Engineer: The target is a tetratricopeptide repeat protein from Methylobacter: MRTIPEPLYSEVFELTFEINLAIETGNTAVQAEALESLRELYKNRLKAGAPDPFLTETLADCTTEPSEAAELYRLAIEQAASFPGEPIHTKQIGLARALVELGESESAQRLLAEARANASENRDKNALQEIEWLLKRVTA

The starting minibinder is: PEEKIRAWRELYYEIRRILRSPSEDNAEEFREAFRLLRETFSPRAYEIMSRFLRRLFRREFGDDYFDEFDEEEED

Structure prediction before any mutation:
Amino acid sequence: MRTIPEPLYSEVFELTFEINLAIETGNTAVQAEALESLRELYKNRLKAGAPDPFLTETLADCTTEPSEAAELYRLAIEQAASFPGEPIHTKQIGLARALVELGESESAQRLLAEARANASENRDKNALQEIEWLLKRVTA
Amino acid sequence: PEEKIRAWRELYYEIRRILRSPSEDNAEEFREAFRLLRETFSPRAYEIMSRFLRRLFRREFGDDYFDEFDEEEED
Repeated sequence: MRTIPEPLYSEVFELTFEINLAIETGNTAVQAEALESLRELYKNRLKAGAPDPFLTETLADCTTEPSEAAELYRLAIEQAASFPGEPIHTKQIGLARALVELGESESAQRLLAEARANASENRDKNALQEIEWLLKRVTA
Repeated sequence: PEEKIRAWRELYYEIRRILRSPSEDNAEEFREAFRLLRETFSPRAYEIMSRFLRRLFRREFGDDYFDEFDEEEED
């Protein structure tokens, strides 16, 4: 029985839900367990030689430490090269968010310029809005 | 807290229902789901879930699905 397009994405959706509910209710133990389960899904894909850039990006989104998140976003960008339908711009925006938190404004700015071109090509209006918002922060 | 958990669970099942049968008829329901998510939960929970759901929908249903949705969301 599939409620989301693939069994993997159903598990990713449920774990993302659990992480956010735990954040929302202040339940740090449940948050840590759910995040570890998401990491295990990620690790199992790597061990099987079948990395999934959507899963890697989702793990990055749920990662609060900015340098760790940046590493995951970079990896997701690399992994996406093997998946023609997988958007690059969302991962570039995520990396830029992490770089801004790390104080690397010039690198974030260059990356956001690349992300803007890709987001326009994908007709992603929400991403374009986030890119412009982030650019205002790094050029203020 | 228990009411917030119940609201979150109800939103979860609503989103799952929309994902099983996405259509133009569901666009208003999908916008309402995002509005409720934003209004009911913290900015962090909204940001993570909305980014995930937008990526999932774009991957499965294409860019055009969100063109109409995005135009109505500017309010």

Analyst: All structures and binding effects here are computed predictions, not laboratory measurements.

Engineer: Tell me whether F41V+R51Y affects binding.

Analyst: It seems to: predicted binding weakens. In the parent, loop residue Phe41 rests against target Glu24, and Arg51 in helix 3 forms a salt bridge with target Asp61. The variant cannot be placed reliably, and either mutation could be responsible.

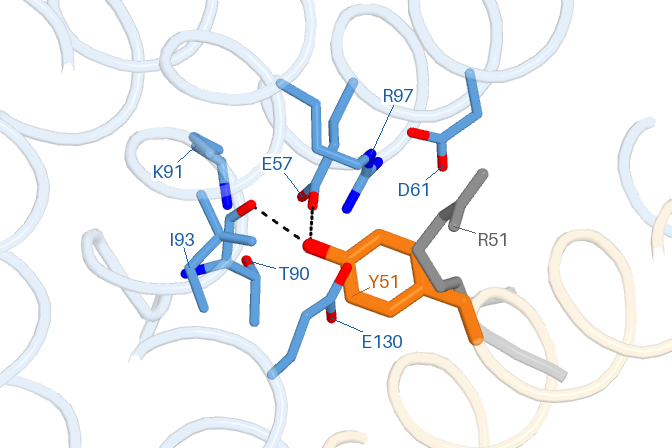
R51Y near target Asp61, Arg97 and Glu130, with the old side chain gray, the new one orange and target residues blue. Here and below, any dashes link polar atoms that lie close in one sampled model; the text counts only contacts that most of the models share.

Engineer: Is E60I expected to keep, gain or lose binding?

Analyst: Likely to keep it. Glu60 in helix 3 only grazes target Tyr9, and isoleucine only grazes target Arg2 and Thr3, so little seems at stake. The parent stays.

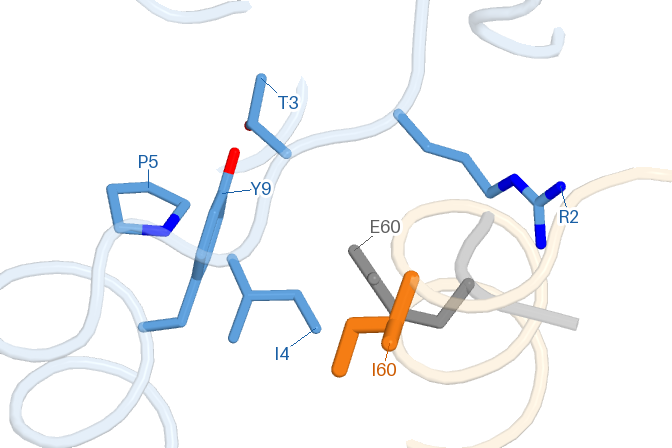
E60I with target Arg2, Thr3 and Tyr9.

Engineer: Should R16P+R51L+R55K+R58Q go into affinity maturation?

Analyst: No; predicted binding falls sharply, with no dependable pose. In helix 3, the parent's Arg51 pairs with target Asp61, Arg55 with Glu57 and Asp61, and Arg58 with Asp124. The mutations strip charge from that set, while proline may distort helix 1 where Arg16 meets target Phe13. Their effects cannot be separated.

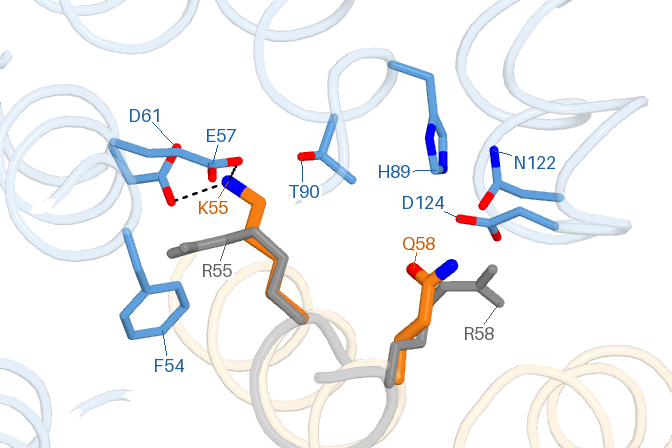
R55K and R58Q with target Glu57, Asp61 and Asp124.

Engineer: How would R51D alone change the interaction?

Analyst: It is predicted to weaken it, leaving the pose uncertain. Aspartate is short and cannot replace arginine's salt bridge to target Asp61. That acidic neighborhood probably favors a long, positive side chain, despite target Arg97 nearby.

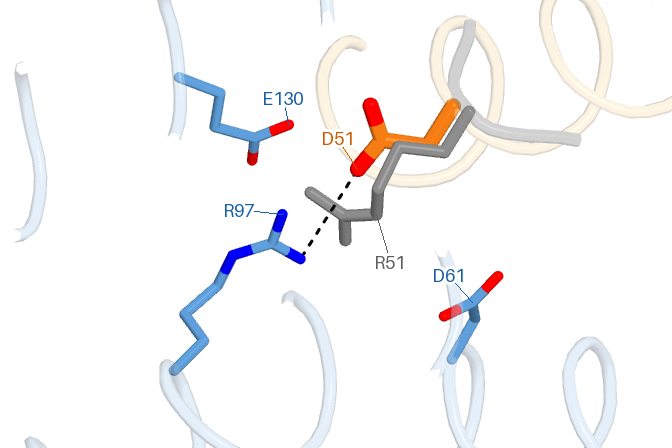
R51D with target Asp61, Arg97 and Glu130.

Engineer: Is binding lower or higher after R9L+R51Y+R59S+E74Y?

Analyst: Much lower in the prediction, without a trustworthy pose. Binder Arg9 and Glu74 had little contact. But besides Arg51, this removes Arg59 in helix 3, which hydrogen-bonds to target Tyr9 and pairs with Asp52 and Glu86. Losing those two arginines is a plausible cause.

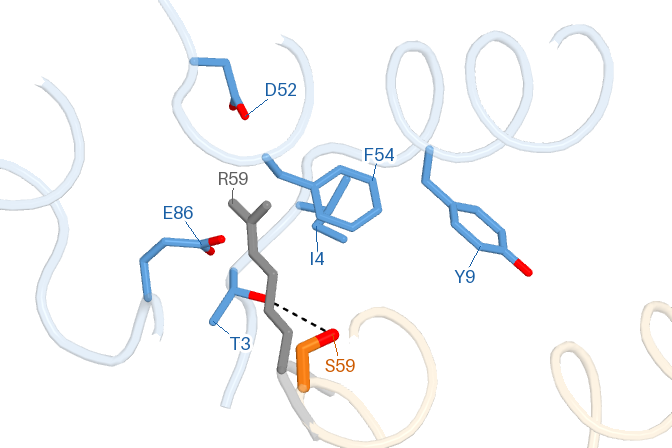
R59S with target Tyr9, Asp52 and Glu86.

Engineer: Does K4R+Y12V+R20T+D70H affect binding?

Analyst: It isn't predicted to, so the parent stays. In helix 1, Arg4 preserves the salt bridge to target Glu24, and Val12 still meets target Phe13 and Phe17 but drops the hydrogen bond to Glu14. Binder Thr20 and His70 contribute little contact. Position 12 apparently need not be aromatic.

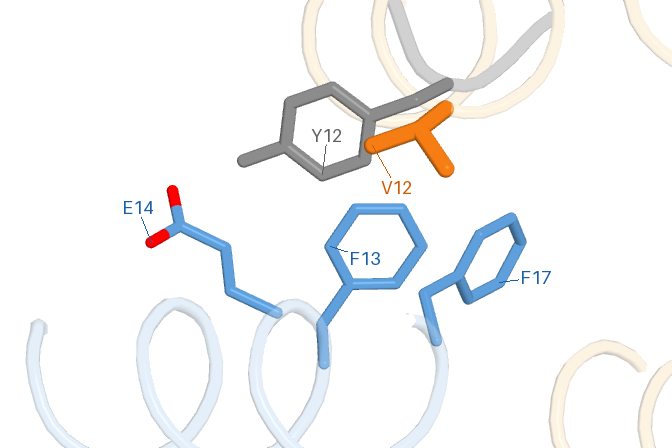
Y12V with target Phe13, Glu14 and Phe17.

Engineer: Would W8L keep, gain or lose binding?

Analyst: Likely to gain a great deal, and it becomes the parent. Tryptophan in helix 1 lay against target Phe17, Asn20 and Leu21; leucine keeps just the hydrophobic pair. Binder Arg9 now reaches target Glu18 and Leu21, and Leu19 reaches target Tyr9, although Tyr12 loses its hydrogen bond. A smaller side chain may let the helix settle better.

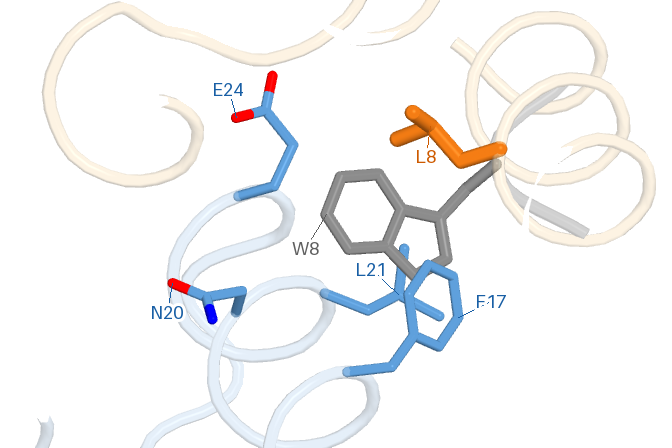
W8L with target Phe17, Asn20 and Leu21.

Engineer: Should R51A+D70S be carried forward?

Analyst: No; predicted binding suffers badly. In this parent, Arg51 lies along target Arg97 and pairs with Glu130, while Asp70 in helix 4 merely brushes the target. Neither replacement holds a contact, the binder shifts, and helix 1 loses contacts too. Given R51D, I suspect the missing arginine.

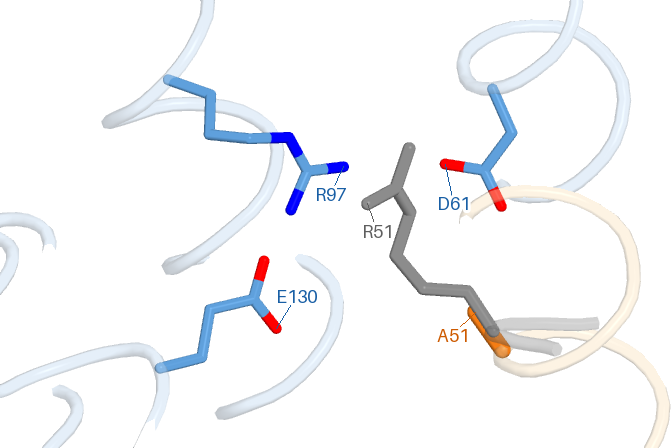
R51A with target Asp61, Arg97 and Glu130.

Engineer: What would F41I+R44Y do to the interaction?

Analyst: The prediction is a large weakening. Binder Phe41 now spans target Phe17, Asn20 and Glu24, whereas isoleucine reaches only Glu24. Tyr44 in helix 3 settles against target Ile23, but Arg9 and Leu19 lose their contacts. The ring's reach may matter, though no step isolates it.

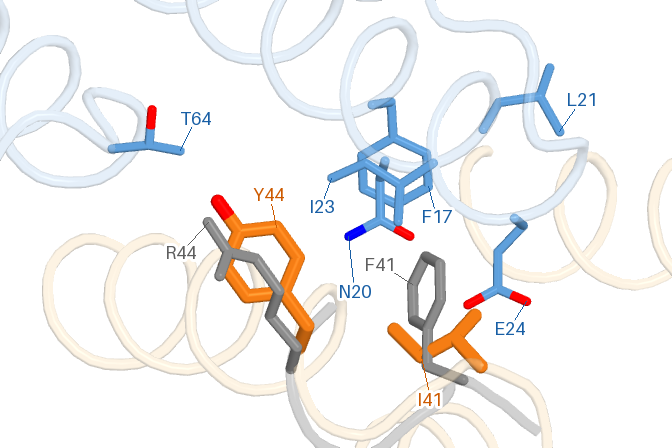
F41I and R44Y with target Phe17, Asn20, Ile23 and Glu24.

Engineer: Is binding lower or higher after R59K?

Analyst: Predicted to be far lower. Lysine keeps the contact with target Phe54 and the salt bridge to Glu86, and even touches Tyr9. It loses the hydrogen bond to target Thr3, and binder Leu19 leaves Tyr9. Arginine's broad hydrogen-bonding tip may be needed, though these contacts hardly explain so large a drop.

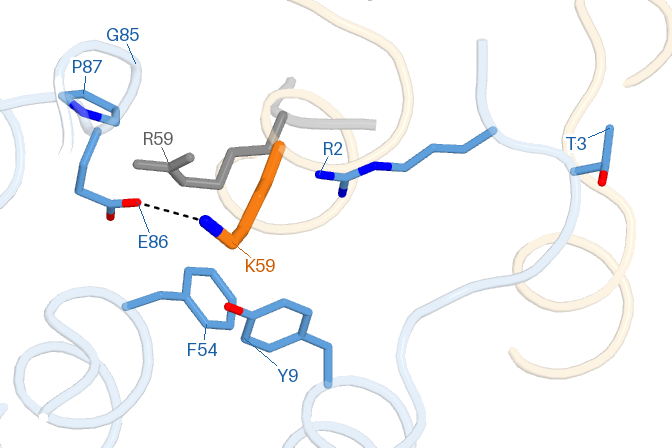
R59K with target Thr3, Tyr9, Phe54 and Glu86.

Engineer: Tell me whether Y12Q+D70Q affects binding.

Analyst: It seems to: predicted binding improves, making this the parent. Binder Gln12 stays against target Phe13 and Phe17 and restores the hydrogen bond to Glu14, which Arg16 now also pairs with. Gln70 lightly touches the target from Arg123 to Asn126, and removes a negative charge near Asp124. Either mutation could be helping.

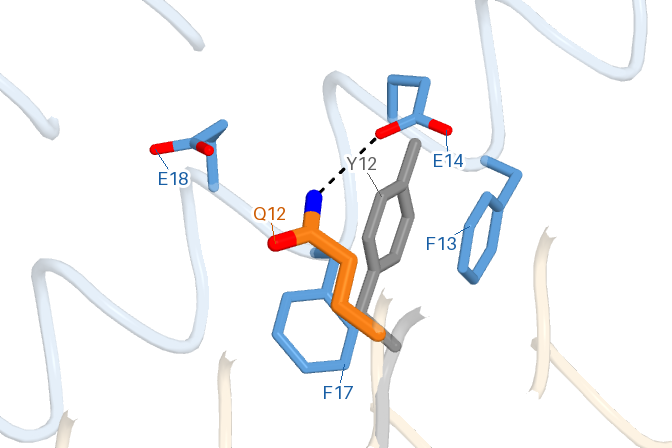
Y12Q with target Phe13, Glu14 and Phe17.

Engineer: Is A45M+F52L+R59Q+E60D expected to keep, gain or lose binding?

Analyst: Likely to lose it. All lie in helix 3. Met45 gains packing against target Asn20 and Ile23, but Leu52 lacks phenylalanine's reach to Val12 and Thr58. Gln59 gives up target Phe54 and the Glu86 salt bridge, and Asp60 makes no lasting contact. The losses at 52 and 59 are the likeliest causes.

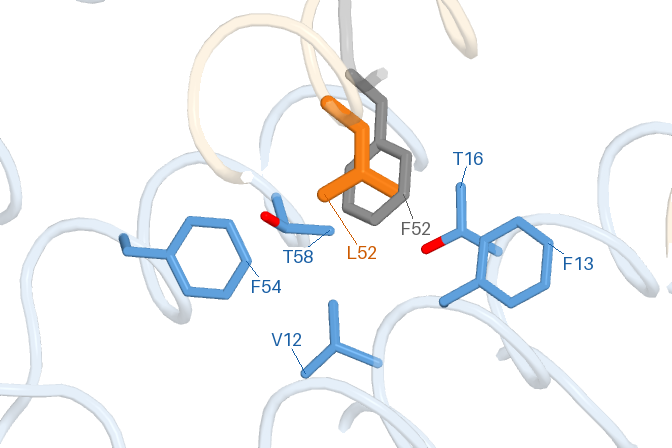
F52L with target Val12, Phe13, Thr16, Phe54 and Thr58.

Engineer: Should F66R go into affinity maturation?

Analyst: Optional; predicted binding is unaffected, and the parent stays. Phe66 in helix 4 had no stable contact. Arginine lies against target Arg123, where charge repulsion may cancel the added packing.

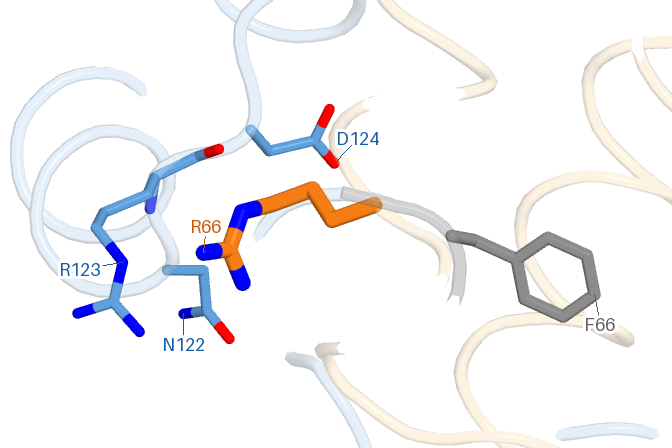
F66R near target Asn122, Arg123 and Asp124, with the old binder overlaid on the new pose.

Engineer: How would Q12M+I15K change the interaction?

Analyst: It is expected to weaken it greatly. Binder Met12 abandons target Phe13, Glu14 and Phe17 for Leu21, and Lys15 loses isoleucine's hold on Phe13. Binder Arg16 and Arg20 take new partners, suggesting helix 1 slips. A charge facing that aromatic patch could be the trigger.

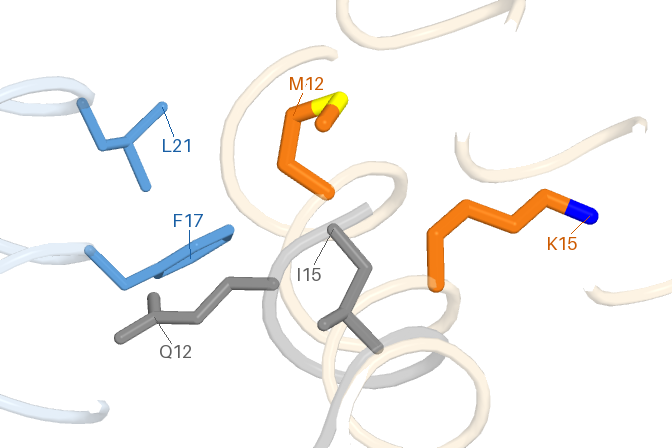
Q12M and I15K with target Phe17 and Leu21, the old binder overlaid on the new pose.

Engineer: Is binding lower or higher after L8K+Q12N?

Analyst: Far lower, as modelled. Binder Lys8 adds a salt bridge to target Glu24, but puts a charge beside hydrophobic Phe17 and Leu21. The shorter Asn12 loses the hydrogen bond to target Glu14, and Arg9 leaves Leu21. Since Val12 was tolerated without that bond in an earlier parent, I lean toward blaming the lysine.

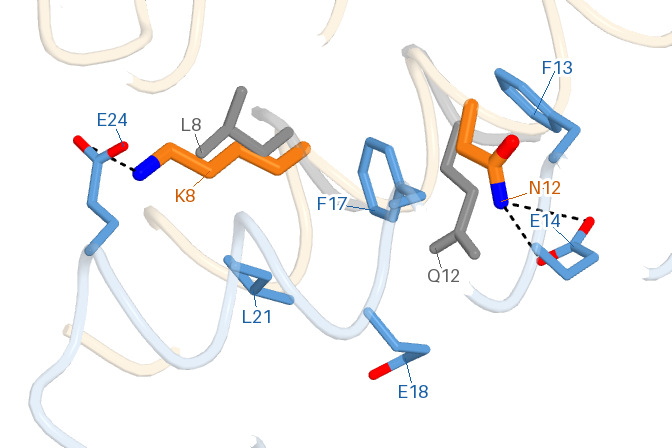
L8K and Q12N with target Glu14, Phe17, Leu21 and Glu24.

Engineer: Does E60I affect binding in this parent?

Analyst: Not according to the prediction. Isoleucine now rests against target Pro5, as does binder Pro22, but these peripheral contacts seem to add little. Glu60 stays.

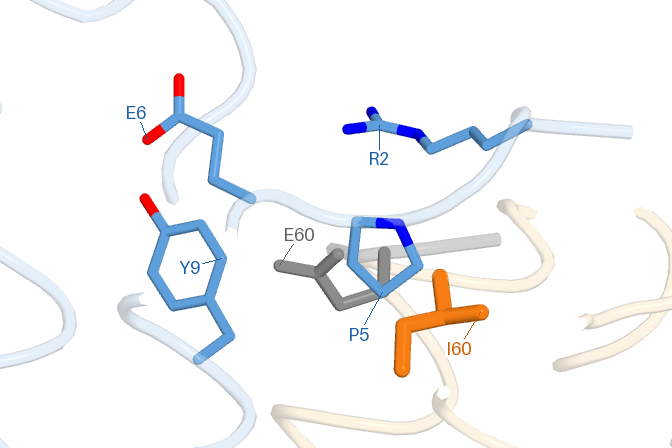
E60I with target Pro5, Glu6 and Tyr9.

Engineer: Would L8A+R20H+A45L+F61W keep, gain or lose binding?

Analyst: Likely to gain, and all four are kept. Binder Ala8 still meets target Phe17 and Leu21, and Phe41 now reaches Leu21 too, perhaps using the freed space. In helix 1, His20 turns a glancing contact into packing against target Ile4 and a hydrogen bond to Ser10. In helix 3, Leu45 covers target Ile23 and Glu24, while Trp61 just skims Thr3. No single mutation can be credited.

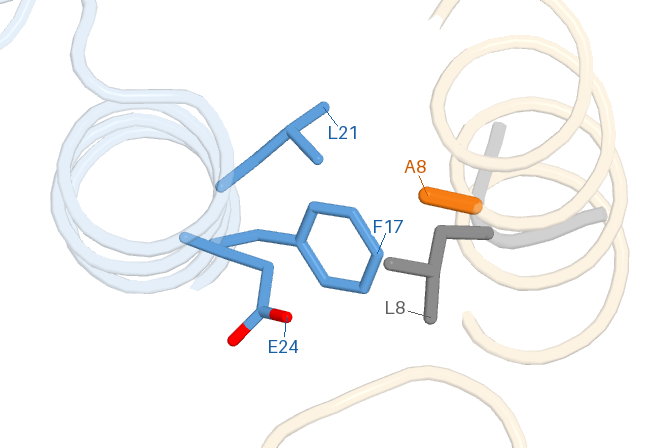
L8A with target Phe17, Leu21 and Glu24.

Engineer: Which design is best overall?

Analyst: This last one, predicted to bind far better than the start: PEEKIRAARELQYEIRRILHSPSEDNAEEFREAFRLLRETFSPRLYEIMSRFLRRLFRREWGDDYFDEFQEEEED

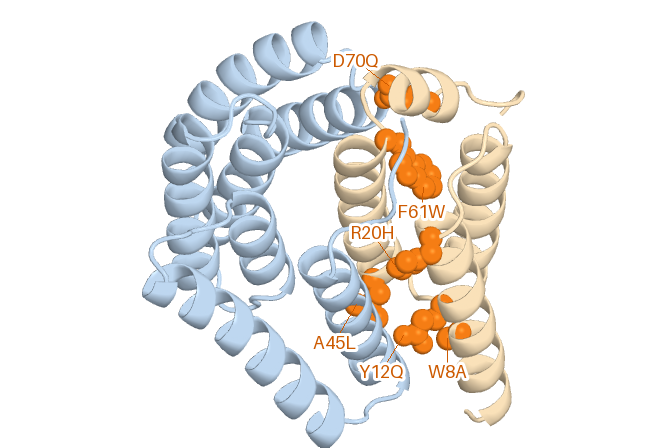
The final complex, with the target pale blue, the binder pale orange and side chains differing from the start as orange spheres.

Engineer: What does this target want from a binder?

Analyst: The predictions favor covering its hydrophobic Phe13, Phe17, Leu21 and Phe54 while pairing with the surrounding acids. On the binder, that means a small or medium nonpolar residue at 8, hydrophobic Ile15, and probably phenylalanine at 41 and 52. Gln12, His20 and Leu45 fit well, though each arrived with other mutations.

They also favor arginines along helix 3: Arg51 toward target Glu130 or Asp61, Arg55 toward Glu57 and Asp61, and Arg59 toward Glu86. Binder positions 60 and 66 look tolerant. Avoid tryptophan at 8, replacing Arg51, swapping Arg59 even for lysine, and probably charges at 8 or 15.